How do you get hold of a protein surface where oily aromatic rings sit right beside charged side chains? Covering the rings takes them out of water, which is favorable, but covering a charge is costly unless you supply a partner for it. That is the problem posed by our target, a YraN family protein from Veillonella montpellierensis, and we approach it with a nanobody of 124 residues.

Here is the target sequence: MDSKLFNKRWLGQHGEEKAVSYLIKKGYHILSTNYTCPFGEIDIIAMIDEMIVFVEVKTRTSIRYGIPIEAVNWKKRQHIKKTAFHYIDQEGLYDRNIRFDVIAIVVHDDDSYDIEHYEMCF

And here is the starting nanobody: QVKLEESGGGSVQTGGSLRLTCAASGRTLSDYNVGWFRQAPGKEREFVSGIIVEFDYIGYADSVKGRFTISRDNAKNTVDLQMNSLKPEDTAIYYCAAGTRWGSYRLVEAYDYWGQGTQVTVSS

Structure prediction before any mutation:
Amino acid sequence: MDSKLFNKRWLGQHGEEKAVSYLIKKGYHILSTNYTCPFGEIDIIAMIDEMIVFVEVKTRTSIRYGIPIEAVNWKKRQHIKKTAFHYIDQEGLYDRNIRFDVIAIVVHDDDSYDIEHYEMCF
Amino acid sequence: QVKLEESGGGSVQTGGSLRLTCAASGRTLSDYNVGWFRQAPGKEREFVSGIIVEFDYIGYADSVKGRFTISRDNAKNTVDLQMNSLKPEDTAIYYCAAGTRWGSYRLVEAYDYWGQGTQVTVSS
Repeated sequence: MDSKLFNKRWLGQHGEEKAVSYLIKKGYHILSTNYTCPFGEIDIIAMIDEMIVFVEVKTRTSIRYGIPIEAVNWKKRQHIKKTAFHYIDQEGLYDRNIRFDVIAIVVHDDDSYDIEHYEMCF
Repeated sequence: QVKLEESGGGSVQTGGSLRLTCAASGRTLSDYNVGWFRQAPGKEREFVSGIIVEFDYIGYADSVKGRFTISRDNAKNTVDLQMNSLKPEDTAIYYCAAGTRWGSYRLVEAYDYWGQGTQVTVSS
């Protein structure tokens, strides 16, 4: 019972680590992780080619579910967008292009994983 | 096409207040990001405040935070800028602008439609 709840939290932490490693290998520079402000939270903030990229990480276990990864719902998208613009204002990054991405990670029993990176998702 | 008209400008003493109104016709402002910009003599047009309507985000330039308040009224199709504790350095022509690109919302390039401007003069 508690193991399923613990596994979801554990996957959240490890999923973000895998997403960070993936982005670094793809040439992104990580600006912040787990950025929080009164409007909400952003899992990863990164830069590539002078573009600021705000990333939502979605993780899950089990290829047996067969369940498609959930889209970021409208309410969460609003909070992510507000949080992103709070970051832009705090850091003075007014002249940068921005992009909102989703990284989906499925972690398997053998610690292998699949990564899907949806650029400009929302 | 949206047309914008600013009103509420005028002369006021230091410490005074003015309320600027940006009224739109042709299209509803609720479909746009709306910004207030100002231009003092010999200076570039600078950002004052803006609303990114899609997710209801409001930003202010540091020089006006705590003194100015931007608000919108969808029923009147207006966006207002309440300016309190005015200083001589607030003297400028104030412009209302509307656009659909929310990246770089503090930059004039993000806005496609502009009003004619209204003069605000703050005397010592």

All the structures and outcomes are computed, so each verdict comes from a prediction rather than an experiment.

At the start, two nanobody loops make the main contacts. In CDR2, Ile52, Phe55 and Tyr57 gather around the target's Phe85, which sits on a helix, while Glu54 pairs with the target's Lys81. In CDR3, Trp102 and Tyr105 meet that same phenylalanine, Tyr105 and Arg106 reach the target's Asp89, and Leu107 rests against a neighboring target loop.

A script chooses the swaps, always in the nanobody. Each variant is built on the best design so far, which I'll call the baseline, and is compared with it.

We begin with Phe55→Glu and Arg106→Val. Grafting these onto the baseline greatly loosens its predicted grip on the target. In the baseline, Phe55 lies against the target's Gln78, Lys81, Lys82 and Phe85, while Arg106 forms a salt bridge with target Asp89 and leans on target Tyr94. The variant cannot be placed reliably, so we have no new contacts to read. With both loops altered, we can't divide the blame.

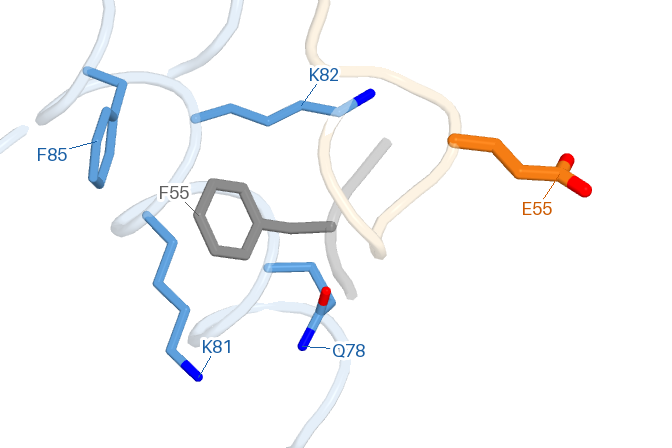
Phe55→Glu is laid onto the baseline pose, with the old side chain gray, the new one orange, and target Gln78, Lys81, Lys82 and Phe85 blue. In every panel, a dashed line is a polar contact in that particular model; a bond that most other predictions lack is treated as absent in the text.

The Phe55→Asp variant is set against the baseline, and its predicted binding is far inferior. You might expect an acid to do well beside the target's Lys81 and Lys82, yet no convincing complex emerges. Remember that lysine carries its charge at the end of a long hydrocarbon stem. The ring probably suits those stems and the adjacent target Phe85 in a way that a short carboxylate cannot.

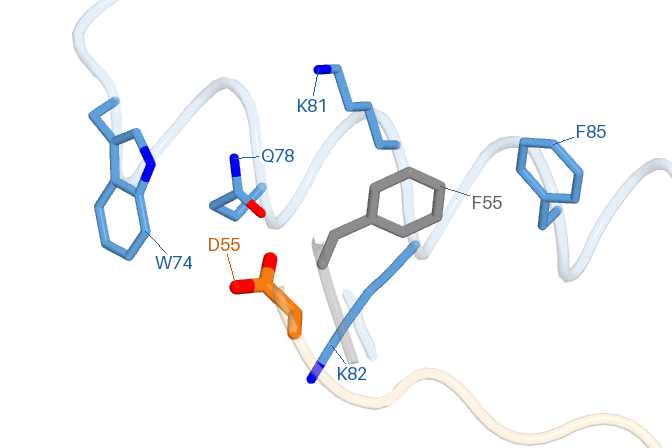
Phe55→Asp is laid onto the baseline pose beside target Trp74, Gln78, Lys81, Lys82 and Phe85.

Swap in Ile52→Asn and Arg106→Tyr, and the nanobody ends up a much weaker predicted binder. Ile52 gives the target's Phe85 a nonpolar neighbor, a role that an amide should fill poorly. Tyrosine at 106 has plenty of bulk but no positive charge for target Asp89. Either change could be responsible, and the variant's position on the target is too uncertain to tell us more.

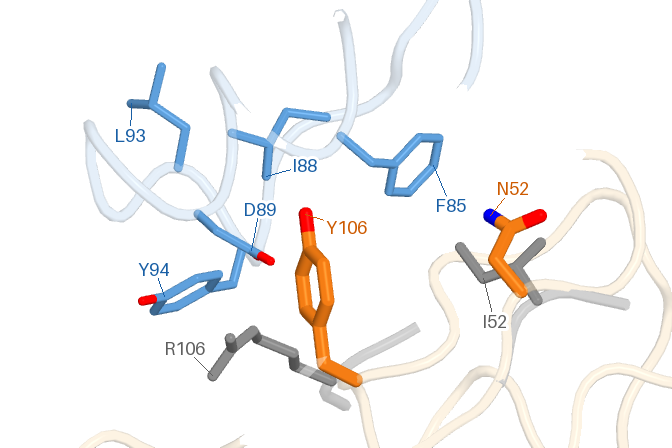
Arg106→Tyr and Ile52→Asn are overlaid on the baseline pose near target Phe85, Asp89 and Tyr94.

Next come Tyr57→Lys and Arg106→Lys, and predicted affinity goes sharply down. Tyr57 is a busy residue. Its ring touches the target's Phe39, Phe85, His86 and Asp89, and it hydrogen-bonds to both that aspartate and the backbone of Phe85. Two lysines might seem good company for an acid, but they yield no dependable binding geometry. Lysine has neither tyrosine's ring nor arginine's flat guanidinium group, so shape may matter here alongside charge.

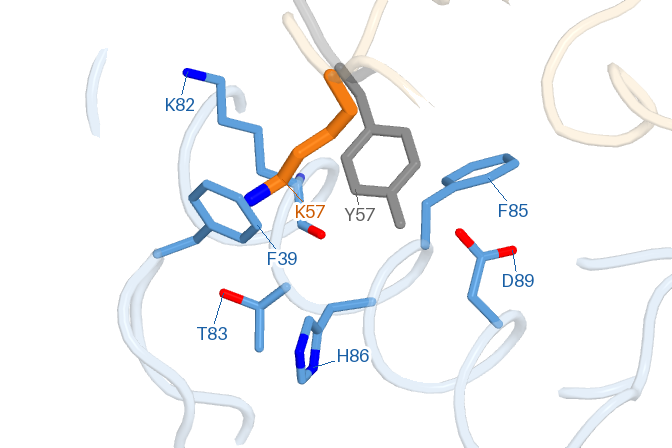
Tyr57→Lys is overlaid on the baseline pose among target Phe39, Phe85, His86 and Asp89.

Now take Asp56→Tyr, Ser104→Gly and Arg106→Asn versus the baseline: far weaker, by prediction. Asp56 only grazes the target's Lys82, and Ser104 only brushes its Tyr94 and Asp95. Arg106 has the most to lose, since asparagine is neutral and cannot keep the salt bridge. That makes it the natural suspect, though three swaps and no trustworthy pose leave the case open.

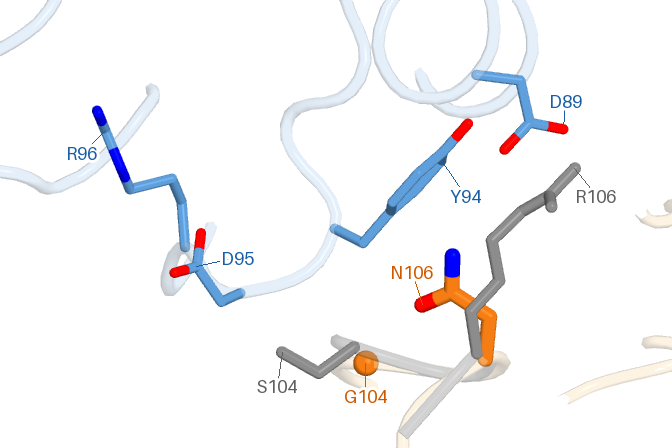
Arg106→Asn and Ser104→Gly are laid onto the baseline pose by target Asp89, Tyr94, Asp95 and Arg96.

With Phe55→Asn, Tyr57→Glu and Gly59→His, computed binding comes out much weaker than for the baseline. CDR2 gives up both rings that cover the target helix. It also acquires an acid and a bulky histidine near the target's Asp89, which Gly59 just skims. Lost packing, repulsion and crowding are all plausible, but there is no settled complex in which to check them.

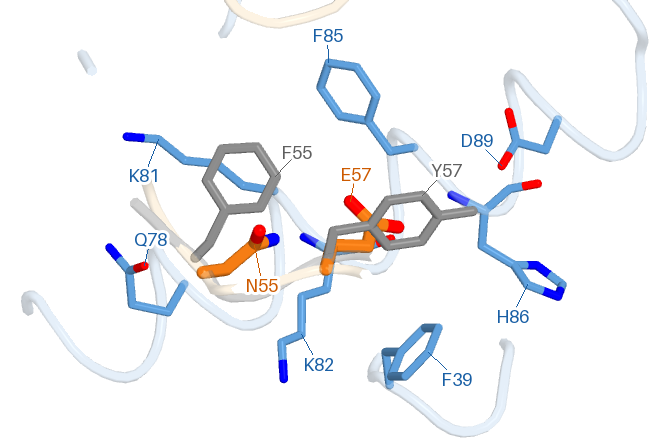
Tyr57→Glu and Phe55→Asn are overlaid on the baseline pose with target Phe39, Lys81, Lys82, Phe85 and Asp89.

Grafting Ser104→Gly and Leu107→Arg onto the baseline improves its predicted grip. The contacts don't really explain this. Leu107 rests on the target's Asp95, whereas the arginine hardly reaches it, and Gly104 keeps only a faint contact with target Tyr94. Perhaps a positive charge near an aspartate helps, or perhaps glycine lets CDR3 bend more comfortably. Both swaps go forward into the new baseline.

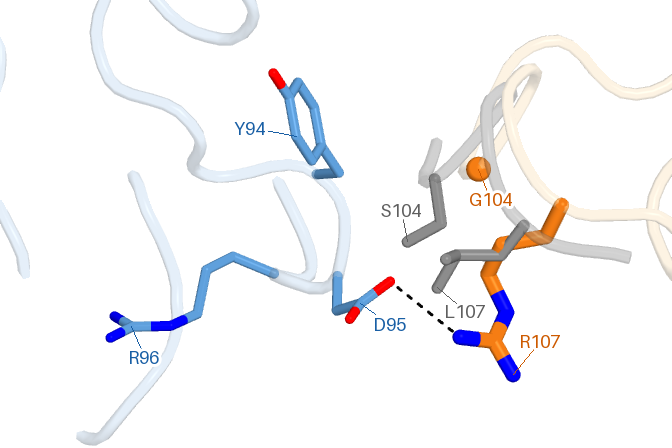
Leu107→Arg and Ser104→Gly appear beside target Tyr94, Asp95 and Arg96.

When the Arg106→Met variant is set against this baseline, its modelled binding proves far inferior. Here position 106 changes by itself. Methionine is long and flexible and could in principle lie on the target's Tyr94, but it cannot form a salt bridge with target Asp89. The nanobody no longer finds a well-defined position, which suggests that arginine's charged head is an important anchor.

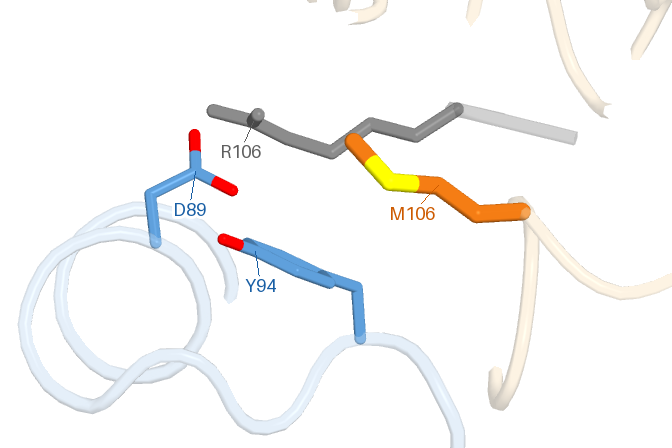
Arg106→Met is shown with target Asp89 and Tyr94.

Swap in Glu54→Asp, Tyr57→Arg and Tyr105→Asn, and we end up with a much weaker binder in the prediction. In the baseline, Glu54 pairs with the target's Lys81 and makes a backbone hydrogen bond with its Gln78, and aspartate has less reach. The two tyrosines each touch target Phe85 and hydrogen-bond to target Asp89. Removing both rings seems likely to be costly, although no reliable structure shows what the replacements do.

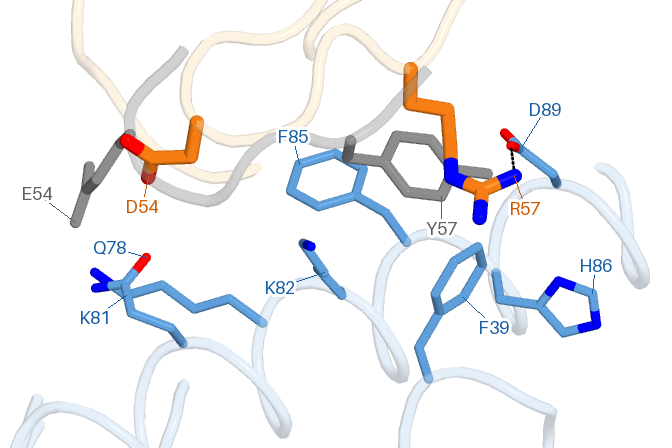
Tyr57→Arg and Glu54→Asp appear with target Phe39, Gln78, Lys81, Phe85 and Asp89.

For Tyr105→Met alone, predicted affinity drops steeply. This CDR3 tyrosine does two jobs, setting its ring against the target's Phe85 and offering its hydroxyl to target Asp89. Methionine keeps the hydrophobic character but has neither the flat face nor the hydrogen-bond donor, and the complex becomes poorly defined. Being greasy is apparently not enough at this position.

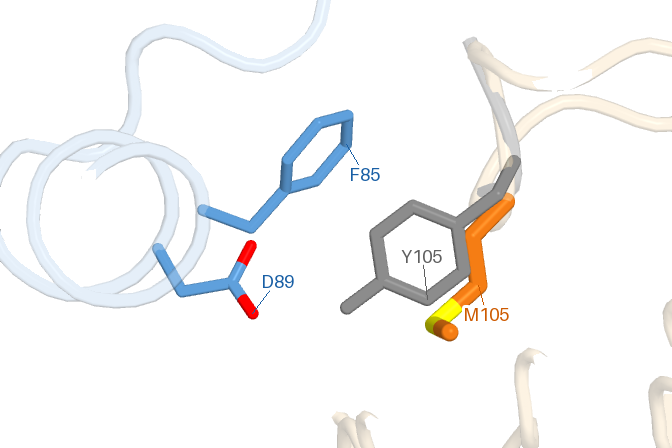
Tyr105→Met is laid onto the baseline pose next to target Phe85 and Asp89.

Now Gly103→Arg versus the baseline: stronger predicted binding. The glycine, in CDR3, has no consistent contact with the target, whereas the arginine hydrogen-bonds to the backbone of target Ile98, on a strand. Elsewhere, the nanobody's Asp56 gains a salt bridge with target Lys82, and its Trp102 comes off target Ile98. Arginine is a long donor well suited to backbone carbonyls, so the new polar links plausibly outweigh the lost packing. Arg103 joins the baseline.

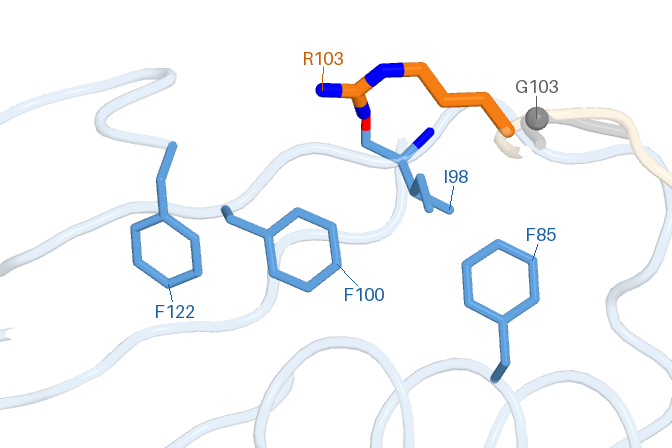
Gly103→Arg is shown near target Phe85, Ile98, Phe100 and Phe122.

With Tyr57→Gln, Arg106→Ile and Arg107→Gly, binding is predicted to come out far weaker than for the baseline. By now Arg107 forms a salt bridge with the target's Asp95, so this variant removes two charge pairs, that one and the one from Arg106 to target Asp89. It also takes Tyr57's ring off the helix. No credible pose remains, and any of these losses could contribute.

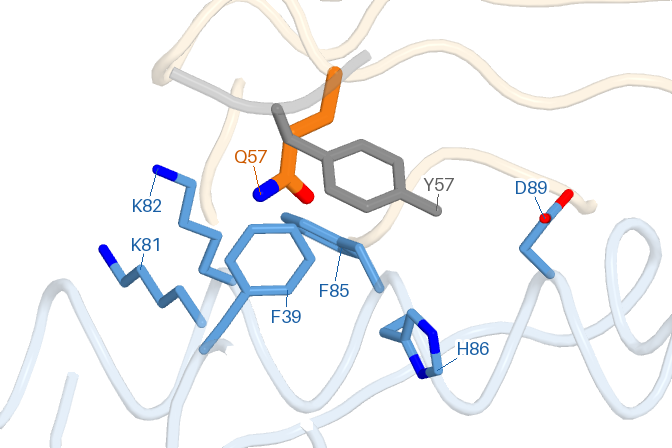
Tyr57→Gln appears among target Phe39, Lys82, Phe85, His86 and Asp89.

Grafting Tyr105→Arg onto the baseline loosens its computed grip severely. The local contacts look respectable: the arginine still lies against target Phe85, and a salt bridge replaces the hydrogen bond to target Asp89. But look farther out. The nanobody's Asp56 loses its links to target Lys82, and Arg103 loses its bond to target Ile98, although Trp102 now touches that isoleucine and Arg107 settles against target Asp95. My reading is that an attractive charge pair can come at the expense of the surrounding fit.

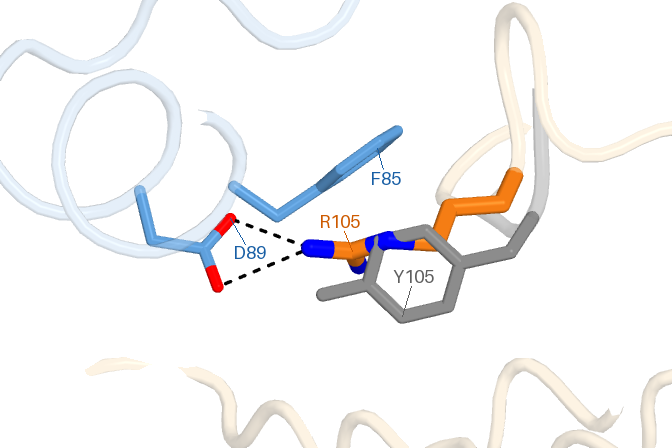
Tyr105→Arg is shown with target Phe85 and Asp89.

Set the Asp56→Tyr variant against the baseline, and its expected binding is inferior. Both residues make a backbone hydrogen bond with the target's Lys82, but only aspartate adds a salt bridge to it. The tyrosine picks up no new packing in return. In this pose, CDR2 seems to surrender a charge pair and get nothing for it.

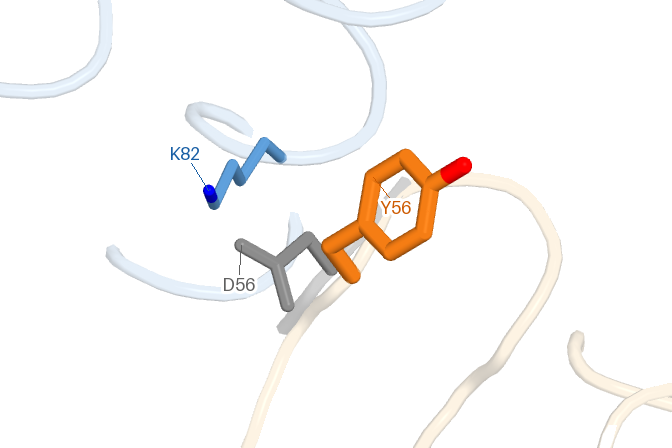
Asp56→Tyr is shown beside target Lys82.

Swap in Tyr32→Leu, Asp56→Tyr and Arg101→Ser, and the nanobody ends up a stronger predicted binder. The pose shifts, and Tyr56 trades the aspartate's bonds to target Lys82 for packing against target Gln78 and Lys81. Phe55 leaves that glutamine, reaches the target's Ile98 and Phe100, and makes a backbone-to-backbone hydrogen bond with target Lys82. Glu54, meanwhile, lets go of the target's Gln78 and Lys81.

Notice that neither position 32, in CDR1, nor position 101, in CDR3, holds a steady contact before or after. Yet the tyrosine alone is a setback, so one or both must matter, perhaps by reshaping the loops. All three swaps are carried forward.

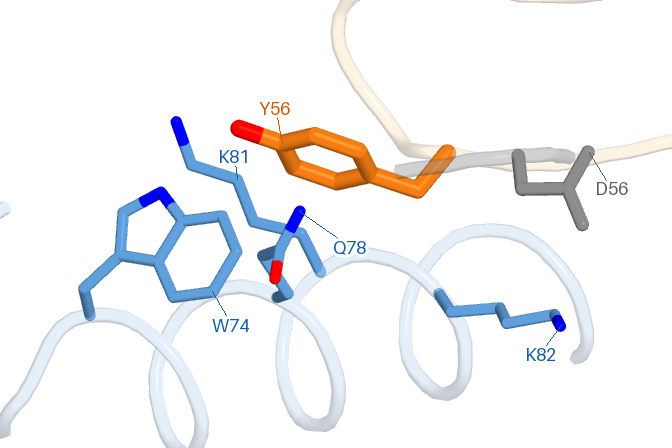
Asp56→Tyr appears with target Trp74, Gln78, Lys81 and Lys82.

Then we have Tyr105→Ile, and predicted affinity falls a long way. Isoleucine still touches the target's Phe85 and Tyr94, but both the packing and the hydrogen bond with target Asp89 disappear. New contacts elsewhere, from Tyr56 to target Trp74, Trp102 to target Ile88 and Arg103 to the backbone of target Tyr94, don't rescue it. Together with methionine and arginine, this suggests that the position needs a ring and a donor in one side chain.

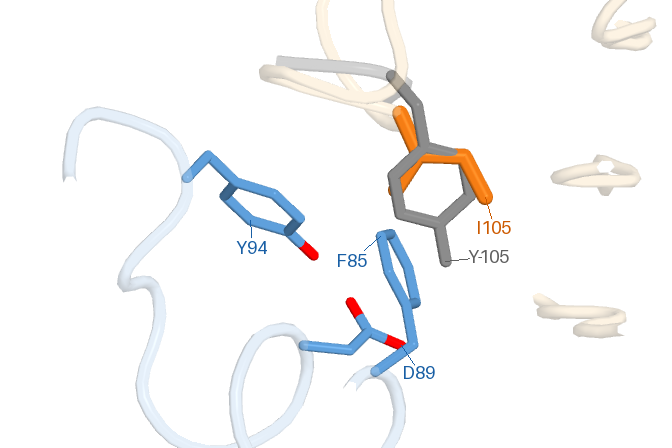
Tyr105→Ile is shown with target Phe85, Asp89 and Tyr94.

Glu54→Asp and Tyr57→Trp versus the baseline: much weaker, as modelled. Either acid at 54 makes only glancing contact with the target's Lys81. Tryptophan covers the same target residues as the tyrosine, Phe39, Phe85, His86 and Asp89, but lacks its hydrogen bond to the aspartate. Phe55 also loses its backbone bond with target Lys82, and Tyr105 its packing against target Asp89. I suspect the larger ring and missing hydroxyl, though the two swaps aren't tested separately.

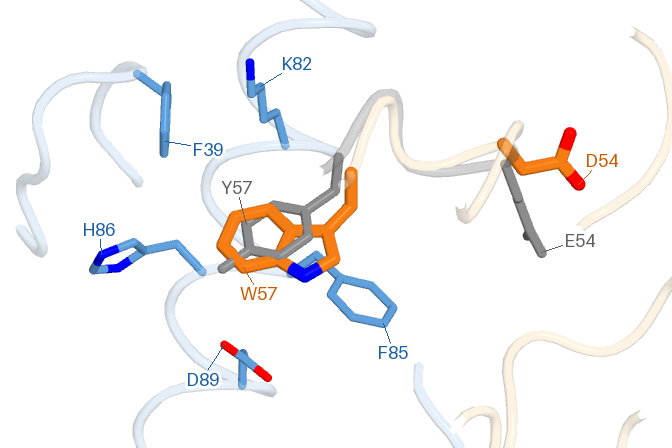
Tyr57→Trp and Glu54→Asp appear with target Phe39, Lys82, Phe85, His86 and Asp89.

With Ile58→Thr, predicted binding comes out about equal to the baseline. This CDR2 position is right next to Tyr57, yet neither side chain engages the target in any lasting way. Threonine also keeps isoleucine's branched shape, which may help leave the loop undisturbed. The baseline retains its isoleucine.

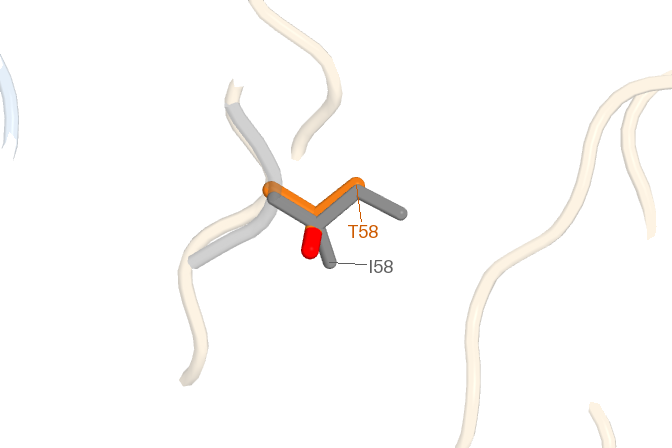
Ile58→Thr is shown with no target residue close enough to draw.

The best design, then, carries Tyr32→Leu, Asp56→Tyr, Arg101→Ser, Gly103→Arg, Ser104→Gly and Leu107→Arg. It is predicted to bind far better than the starting nanobody, with moderate confidence in the modelled interface.

Here is its sequence: QVKLEESGGGSVQTGGSLRLTCAASGRTLSDLNVGWFRQAPGKEREFVSGIIVEFYYIGYADSVKGRFTISRDNAKNTVDLQMNSLKPEDTAIYYCAAGTSWRGYRRVEAYDYWGQGTQVTVSS

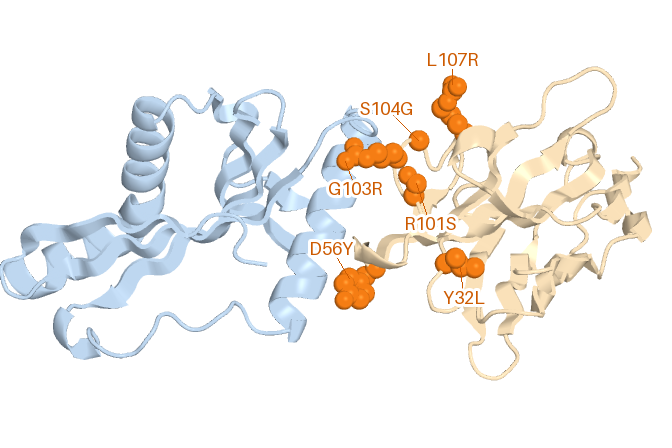
The whole final complex shows the target in pale blue and the nanobody in pale orange, with side chains that differ from the start as orange spheres.

So what does this target want from a binder? The predictions favor a largely aromatic cover over its Phe85, supplied by the nanobody's Ile52, Phe55, Tyr57, Trp102 and Tyr105, although Ile52 is never changed alone and Trp102 is never changed at all. They also favor surrounding the target's Asp89 with partners that both pack and bond: tyrosines at 57 and 105, and an arginine at 106 that also rests on target Tyr94.

Around that core, they favor arginine at nanobody position 103, which in the final design hydrogen-bonds to target Asn97 and the backbone of target Arg96. Gly104 and Arg107 are favored as a pair, and Tyr56 only in the company of the swaps at 32 and 101.

What the predictions discourage is trading a core ring for a charge just because an opposite charge lies nearby, or replacing Tyr105 or Arg106 with a side chain that is merely hydrophobic. Keep the residues that serve the target's rings and charges together, and look for predicted gains around their edges.